Fitting a helical minibinder to a single-stranded DNA-binding protein

The surface this binder covers takes in a short helix, the loop that follows it, parts of nearby strands and loops, and a stretch much later in the chain. It belongs to a single-stranded DNA-binding protein from Actinophytocola sp., and the 64-residue minibinder lays its first helix across it. Structures and binding effects alike come from computer models, and none has been checked by experiment.

Target sequence: MFETPLTVVGRVISDINQRTTQSGDKVCSFRVVANERKFNRENNEWVDGDHVYVRVTCWRKLAENVSVSLFKGDHVVVTGRLYVSQYEVNGEPRSSLELDARAVGPNLIISPVMIGRAARDHVPVDALTRDDFELAEPAAGTKVAEPLAA

Starting binder: HETEEQKIKRFLKDMIRRGALMAAKMIKMKLDDNGLTSGKSKRAAKRKIKGIFKAARALIKALD

Computed backbone of the complex, before any changes:
């Protein structure tokens, strides 16, 4: 069976709350809006295009980390499996674009972020006692390039 | 409008607020995961969250 992959870049527009199913699985869901831009050739300007609304569902460890890490209003990148759910509201049929998330991250074009690390990869406490800032020995895989602020 | 120093301070304040909120959510999630519904367990969690928020507010004030 072939899954339909989808990547959505957008903004969280609902609260993110974790719950636990009766089988003990962690889950959270939230809504994301992607706002497409289109070029208006008459005035050479980019204007708002269509909006795409997707309900994102996260399971297990992803749900735990998303529910404590992300908040309504955050800009995110989500990749996962696209499907359509069908249901009824007051007897009327409805459908929804759903994304079963494989990965979720902040969109760093919007703002800087901090990332939590496992305890053994934490920045040493004595790094906070230096009087001058320099490119000290970074943790493995970390690169530091900072201009000094006045 | 906003100086570079002001931008750095605003970023640090935002990170402190966000960290405190994340910590509070982690505490609440651990309480729910362990099924701890006793008044004693809930009061201990509330006290810890209050302490974290108090510390966060003091740090934010220190950046003024």
């Amino acid at each position: 069976m072939f899954e339909t992959p989808l990547t959505v870049v957008g903004r969280v527009i609902s609260d993110i709350n974790q719950r636990t199913t009766q089988s003990g699985d962690k889950v959270c869901s939230f809504r994301v809006v992607a706002n497409e831009r289109k070029f208006n050739r008459e005035n050479n300007e980019w204007v708002d295009g269509d909006h795409v609304y997707v309900r994102v569902t996260c399971w297990r460890k992803l749900a735990e980390n998303v529910s404590v890490s992300l908040f309504k209003g955050d800009h995110v990148v989500v990749t996962g499996r696209l499907y359509v759910s069908q249901y009824e509201v007051n007897g009327e049929p409805r459908s929804s674009l759903e994304l079963d998330a494989r990965a979720v991250g902040p969109n760093l074009i919007i703002s800087p972020v901090m990332i939590g690390r496992a305890a053994r990869d934490h920045v040493p406490v004595d790094a906070l006692t230096r009087d001058d800032f320099e490119l000290a020995e970074p943790a493995a895989g970390t690169k530091v390039a900072e201009p000094l602020a006045a | 409008h906003e100086t570079e120093e002001q931008k750095i301070k605003r970023f640090l304040k935002d990170m402190i607020r966000r960290g405190a909120l994340m910590a509070a959510k982690m505490i609440k999630m651990k309480l729910d995961d362990n099924g701890l519904t006793s008044g004693k367990s809930k009061r201990a969690a509330k006290r810890k969250i209050k302490g974290i928020f108090k510390a966060a507010r003091a740090l934010i004030k220190a950046l003024d």

Each step mutates the running best, initially the starting binder, and is compared with it. Mutations always refer to the binder.

Q: Binder Arg18 forms a salt bridge with target Asp74, hydrogen bonds to the Ser69 backbone and rests against Phe71. What does R18K do?

A: It is predicted to diminish binding sharply, and no reliable bound arrangement emerges. Lysine keeps the charge, but probably cannot reach several partners at once as arginine's broad, flat guanidinium group does.

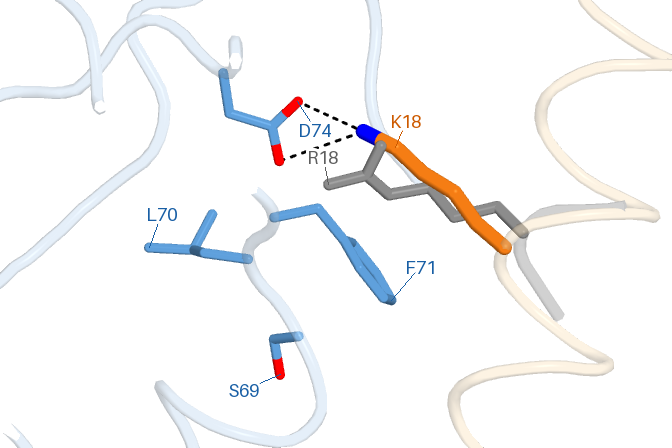
R18K beside target Ser69, Phe71 and Asp74, with the old side chain gray, the new one orange and target residues blue. Only one of the repeated predictions is pictured each time, with dashes for its possible hydrogen bonds; a bond that most other predictions lack is treated as absent in the text.

Q: Binder Phe11 touches target Pro112, and Met26 touches target Val68. Binder Lys25 lies against Val68 and Phe71 and hydrogen bonds to the Ser67 backbone. How does F11Y/K25R/M26I fare?

A: The prediction is essentially unchanged. The new side chains keep those contacts, and Arg25 adds a bond to the target's Leu70 backbone. Binder Met15 gains target Pro112, while binder Met29 loses target Gln18. Gains and losses may cancel, and the running best stays.

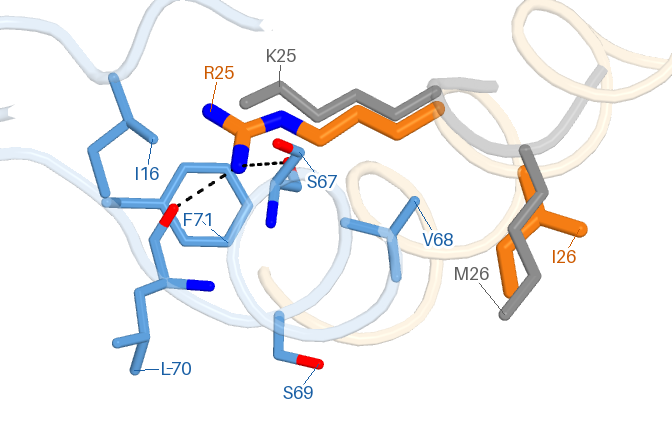
K25R and M26I near target Ser67, Val68, Leu70 and Phe71.

Q: What if R18N puts a small amide where the binder's arginine meets target Ser69, Phe71 and Asp74?

A: The variant comes out far behind in the prediction, with no convincing placement on the target. Asparagine can hydrogen bond, but it is uncharged and probably too short to span the site.

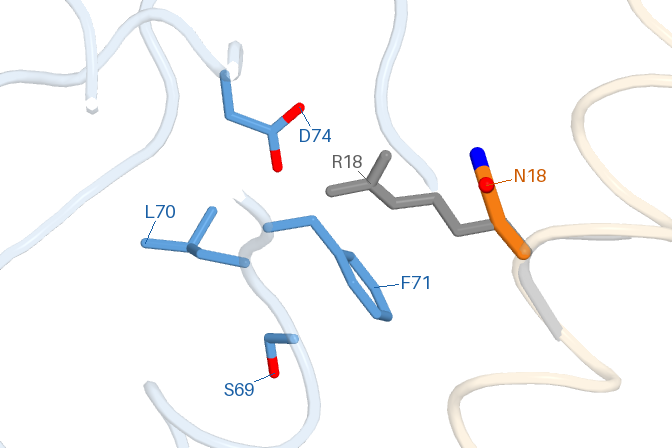
R18N with target Ser69, Phe71 and Asp74.

Q: Binder Arg18, Leu21 and Met22 all touch target Phe71, with Arg18 and Met22 also reaching Ser69, and Arg18 pairing with Asp74. What follows from R18I/L21D/M22K?

A: The modelled interface deteriorates severely, leaving no trustworthy complex. The salt bridge becomes impossible and charges replace nonpolar groups around the aromatic ring, though this step cannot apportion the damage.

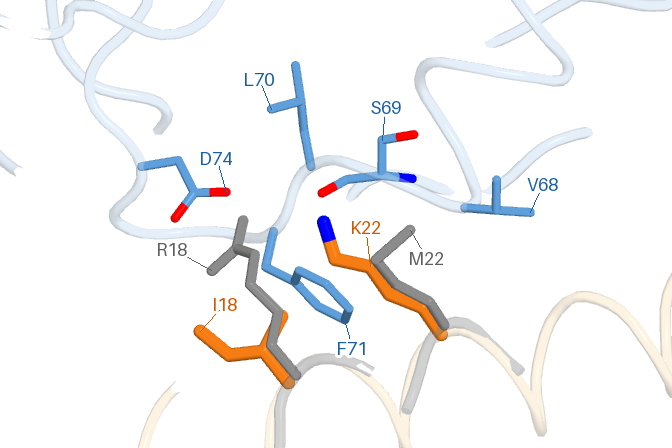
R18I and M22K, overlaid on the earlier design's pose, near target Ser69, Phe71 and Asp74.

Q: Binder Leu21 leans on target Phe71. What happens when L21A trims it to a methyl group?

A: Predicted binding holds about level. Ala21 still touches Phe71, and binder Lys25 now also rests on target Ser67. Leucine's extra bulk seems to contribute little, and the mutation is not kept.

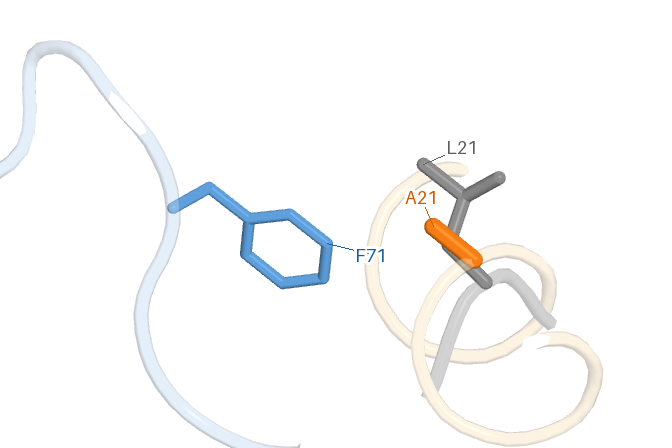
L21A next to target Phe71.

Q: Binder Phe11 sits on target Pro112. How does F11Y do alone?

A: It is computed to be roughly neutral. Tyr11 stays on the proline, which binder Met15 now touches too. Either aromatic ring suits proline's nonpolar face, and the added hydroxyl finds no target partner. Phenylalanine remains.

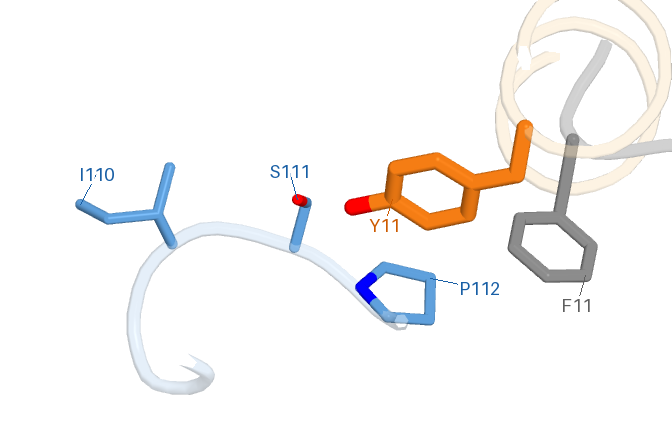
F11Y beside target Ile110, Ser111 and Pro112.

Q: What does R18I do by itself to the binder position that engages target Ser69, Phe71 and Asp74?

A: It is computed to be highly unfavorable, and the binder has no dependable docked position. Isoleucine's side chain offers neither charge nor hydrogen bonds. This mutation alone could account for the R18I/L21D/M22K result, which therefore says little about the other two.

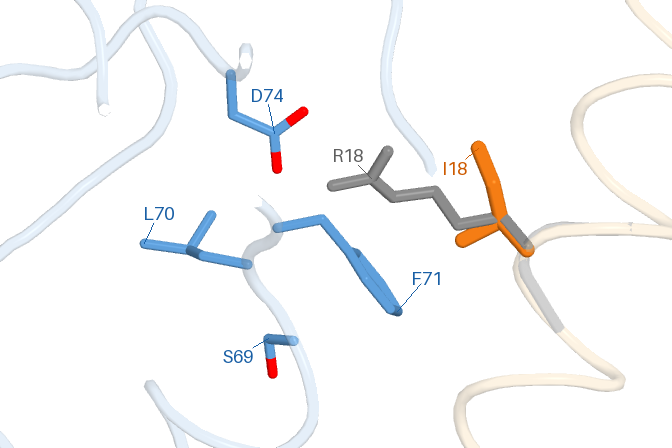
R18I, superimposed on the earlier design's pose, with target Ser69, Phe71 and Asp74.

Q: Binder Asp33 makes a salt bridge with target Lys26. What comes of removing its charge with D33N?

A: The prediction hardly moves. Asn33 lies against target Lys26 and hydrogen bonds to it, as well as to target Gln18 and Glu64. These neutral bonds may make up for the lost charge pair. The running best is unchanged.

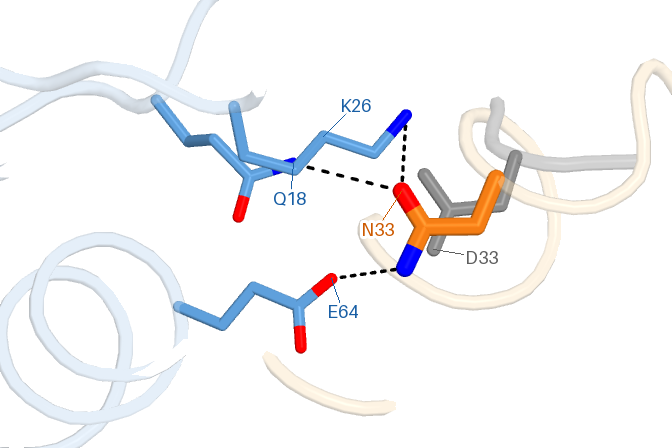
D33N among target Gln18, Lys26 and Glu64.

Q: Binder Lys25 bonds to the target's Ser67 backbone and lies across Val68 and Phe71. What is the effect of K25R alone?

A: It is predicted to boost binding and becomes the running best. Arg25 keeps the nonpolar contacts and hydrogen bonds to the backbones of target Ser67, Val68 and Leu70. Carbonyl oxygens are often exposed where a helix ends, and guanidinium can serve several together. The companion mutations in F11Y/K25R/M26I may have masked this benefit.

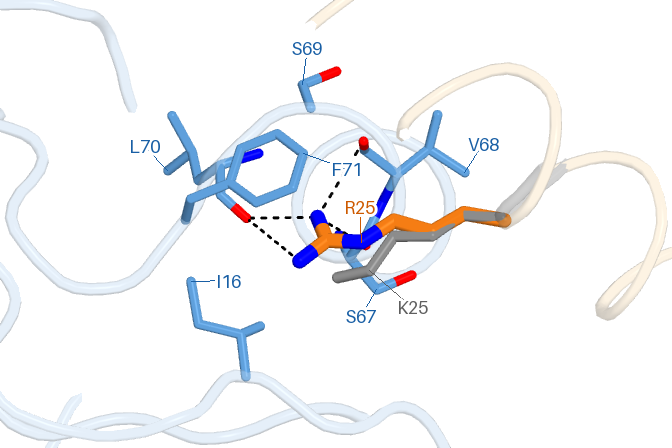
K25R with target Ser67, Val68, Leu70 and Phe71.

Q: With Arg25 in place, binder Asp33 still pairs with target Lys26. How does D33N fare now?

A: The two designs come out about even in the prediction. Asn33 hydrogen bonds only to target Lys26 this time, suggesting that a polar contact serves about as well as the salt bridge. Aspartate stays.

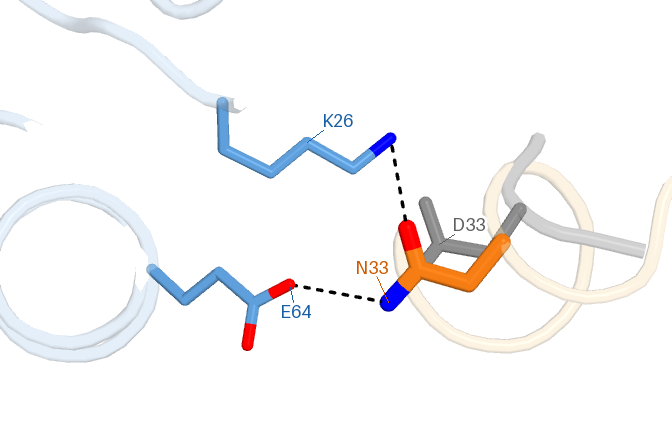
D33N near target Lys26 and Glu64.

Q: Binder Met29 contacts target Gln18, Glu64 and Val68. What does the similarly sized but polar replacement M29Q bring?

A: There is no clear change in predicted binding. Gln29 hydrogen bonds to target Gln18 and the Glu64 backbone and rests against both residues, but loses Val68. The trade looks even, and it is not carried forward.

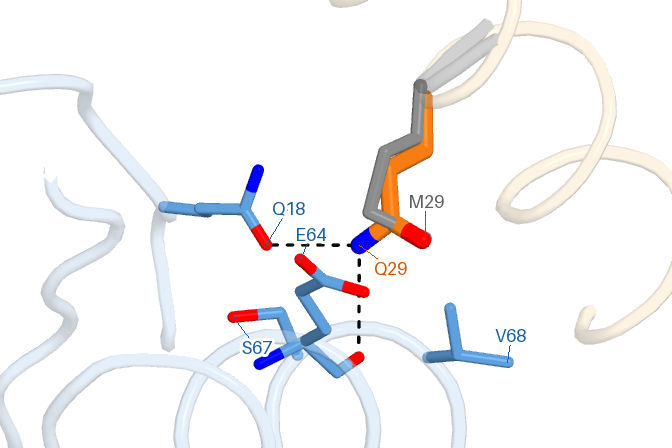
M29Q with target Gln18, Glu64 and Val68.

Q: Binder Phe11 covers target Pro112, Arg18 pairs with Asp74, and Arg25 bonds to the backbone around the helix end. What does F11H/R18E/R25E do?

A: The modelled interface deteriorates drastically, and no credible complex is found. Glutamates would face an acidic side chain and backbone oxygens, both likely to repel them. Histidine's part cannot be separated out.

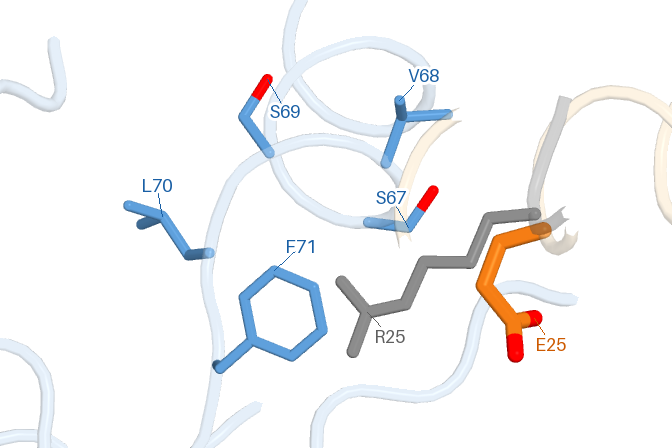
R25E, placed on the earlier design's pose, near target Ser67, Val68, Leu70 and Phe71.

Q: Binder Phe11, Leu21 and Asp33 meet target Pro112, Phe71 and Lys26, respectively. How does F11W/L21K/D33N turn out?

A: It comes out ahead in the prediction, and all three mutations enter the running best. Trp11 touches target Pro112 and Met114 and hydrogen bonds to the Pro112 backbone. Lys21 still contacts Phe71, and Asn33 bonds to target Lys26. Tryptophan's larger ring and NH donor offer a plausible explanation, but no variant isolates their effect.

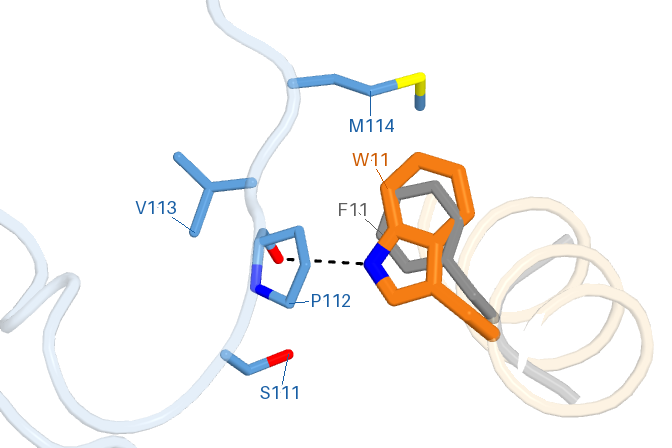
F11W against target Pro112, Val113 and Met114.

Q: Binder Met22 nestles against target Val68, Ser69 and Phe71, Met26 touches Val68, and Asn33 bonds to target Lys26. What about M22K/M26K/N33M?

A: The combination is predicted to diminish binding greatly, with no well-defined bound state. Lysines on a nonpolar patch would be costly to bury, and Met33 gives up a hydrogen bond. Any of these could contribute.

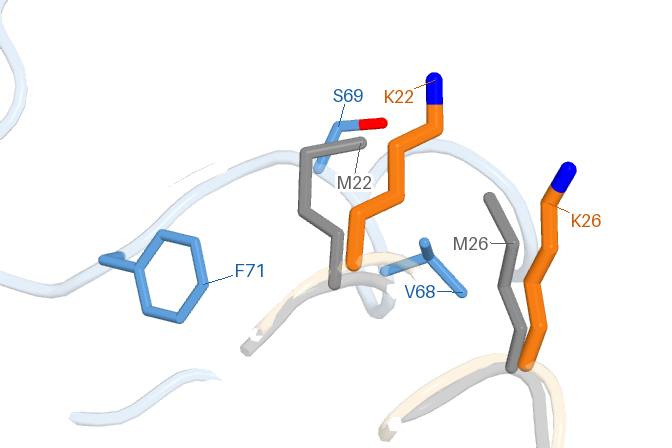
M22K and M26K, overlaid on the earlier design's pose, with target Val68, Ser69 and Phe71.

Q: Binder Arg25 bonds to the backbones of target Ser67, Val68 and Leu70. What happens when only its charge-reversing mutation, R25E, is made?

A: The design falls far behind in the prediction and lacks a believable binding geometry. Unlike lysine and arginine, charged glutamate cannot donate hydrogen bonds to carbonyl oxygens, which probably explains the loss.

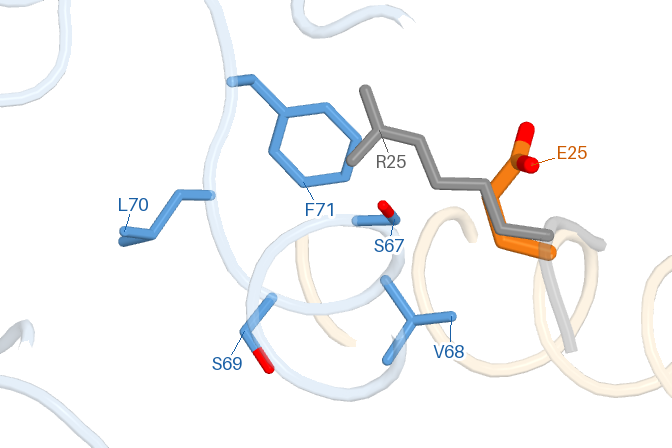
R25E beside target Ser67, Val68, Leu70 and Phe71.

Q: Binder Met22 fits against target Val68, Ser69 and Phe71. How does the site respond to M22Q?

A: The mutation is computed to be strongly unfavorable. Gln22 keeps Phe71 and bonds to the Ser69 backbone, but leaves Val68. Binder Trp11 loses its Pro112 bond and Met114 contact, and Arg25 loses its Val68 bond. A new hydrogen bond apparently cannot replace methionine's nonpolar fit.

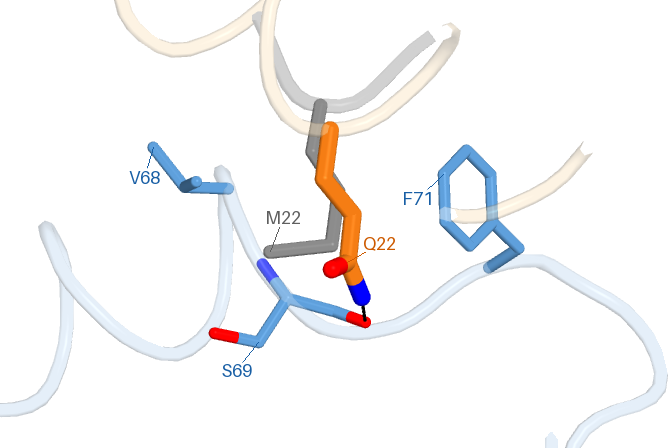
M22Q with target Val68, Ser69 and Phe71.

Q: In the present running best, binder Met29 touches target Glu64 and Val68. What does M29Q do in this setting?

A: The modelled interface improves, and this becomes the running best. Gln29 bonds to target Gln18 and the Glu64 backbone, resting against both and against Val68. Binder Asn33 also bonds to target Gln18, although Met22's contact and Arg25's bond with Val68 disappear. Unlike before, glutamine adds polar links while holding on to Val68, which may explain the different result.

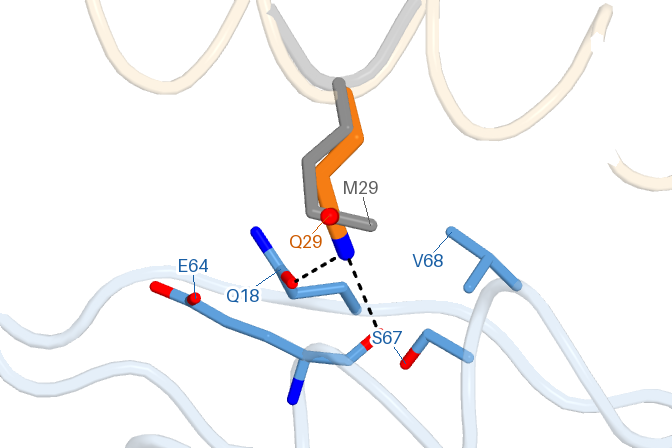
M29Q among target Gln18, Glu64, Ser67 and Val68.

Q: Binder Gln29 now links target Gln18 and Glu64 while touching Val68. What does an aromatic ring do there, with Q29Y?

A: Predicted binding is much diminished. Tyr29 bonds to the target's Gln18 backbone and touches Gln18, Ser67 and Val68, but loses Glu64. Binder Trp11 loses its Pro112 bond and Met114 contact, and Met22 leaves Ser69. The rigid ring may shift the whole helix.

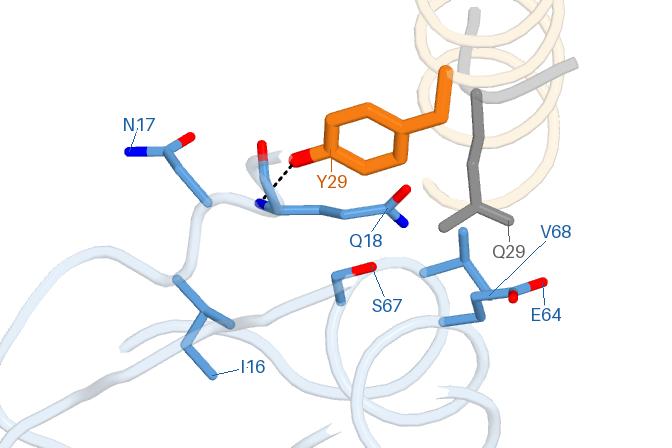
Q29Y near target Gln18, Glu64, Ser67 and Val68.

Q: Binder Arg18 lies on target Phe71 while bonding to Ser69 and Asp74. How does R18F compare?

A: It comes out well behind in the prediction, a large loss with no secure placement of the binder. A phenyl ring could stack on Phe71, but it offers nothing to the backbone or the aspartate.

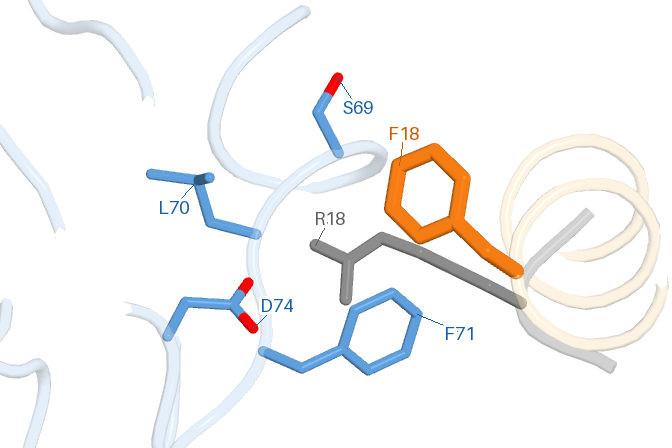
R18F, superimposed on the earlier design's pose, beside target Ser69, Phe71 and Asp74.

The best design overall carries F11W/L21K/K25R/M29Q/D33N. It comes out far ahead of the starting binder in the prediction, and its interface is modelled with confidence.

Final binder: HETEEQKIKRWLKDMIRRGAKMAARMIKQKLDNNGLTSGKSKRAAKRKIKGIFKAARALIKALD

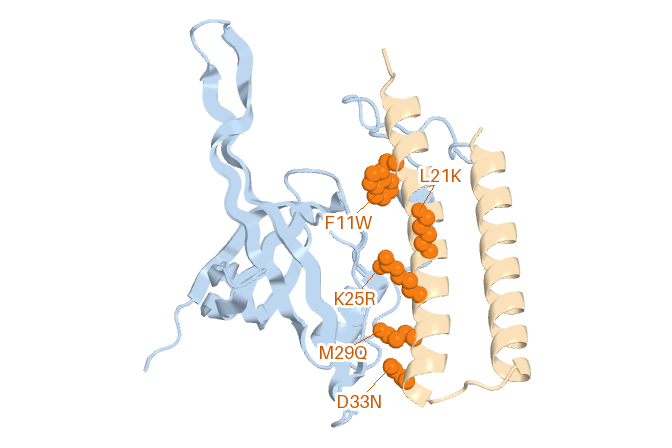
The final complex, with the target pale blue, the binder pale orange and side chains that differ from the start as orange spheres.

The predictions favor a binder that surrounds target Phe71 and satisfies the polar groups beside it. Arginine at binder position 18 reaches both Asp74 and the Ser69 backbone, and no replacement tried there comes close. Position 25 favors a long, positive hydrogen bond donor, preferably arginine, for the backbone at the helix end. Between them, position 22 favors nonpolar methionine.

Toward one end, the models favor an aromatic residue at binder position 11 on target Pro112, with tryptophan also reaching Met114, which the binder's unvaried Met15 touches too. Toward the other, they support a nonpolar residue at position 26 on target Val68 and, in the final setting, glutamine at 29 beside target Gln18 and Glu64. Positions 21 and 33 look more forgiving, accepting leucine, alanine or lysine and aspartate or asparagine, respectively. The changes to avoid, by these predictions, are replacing Arg18, putting an acid at 25, making 22 polar and placing a bulky ring at 29.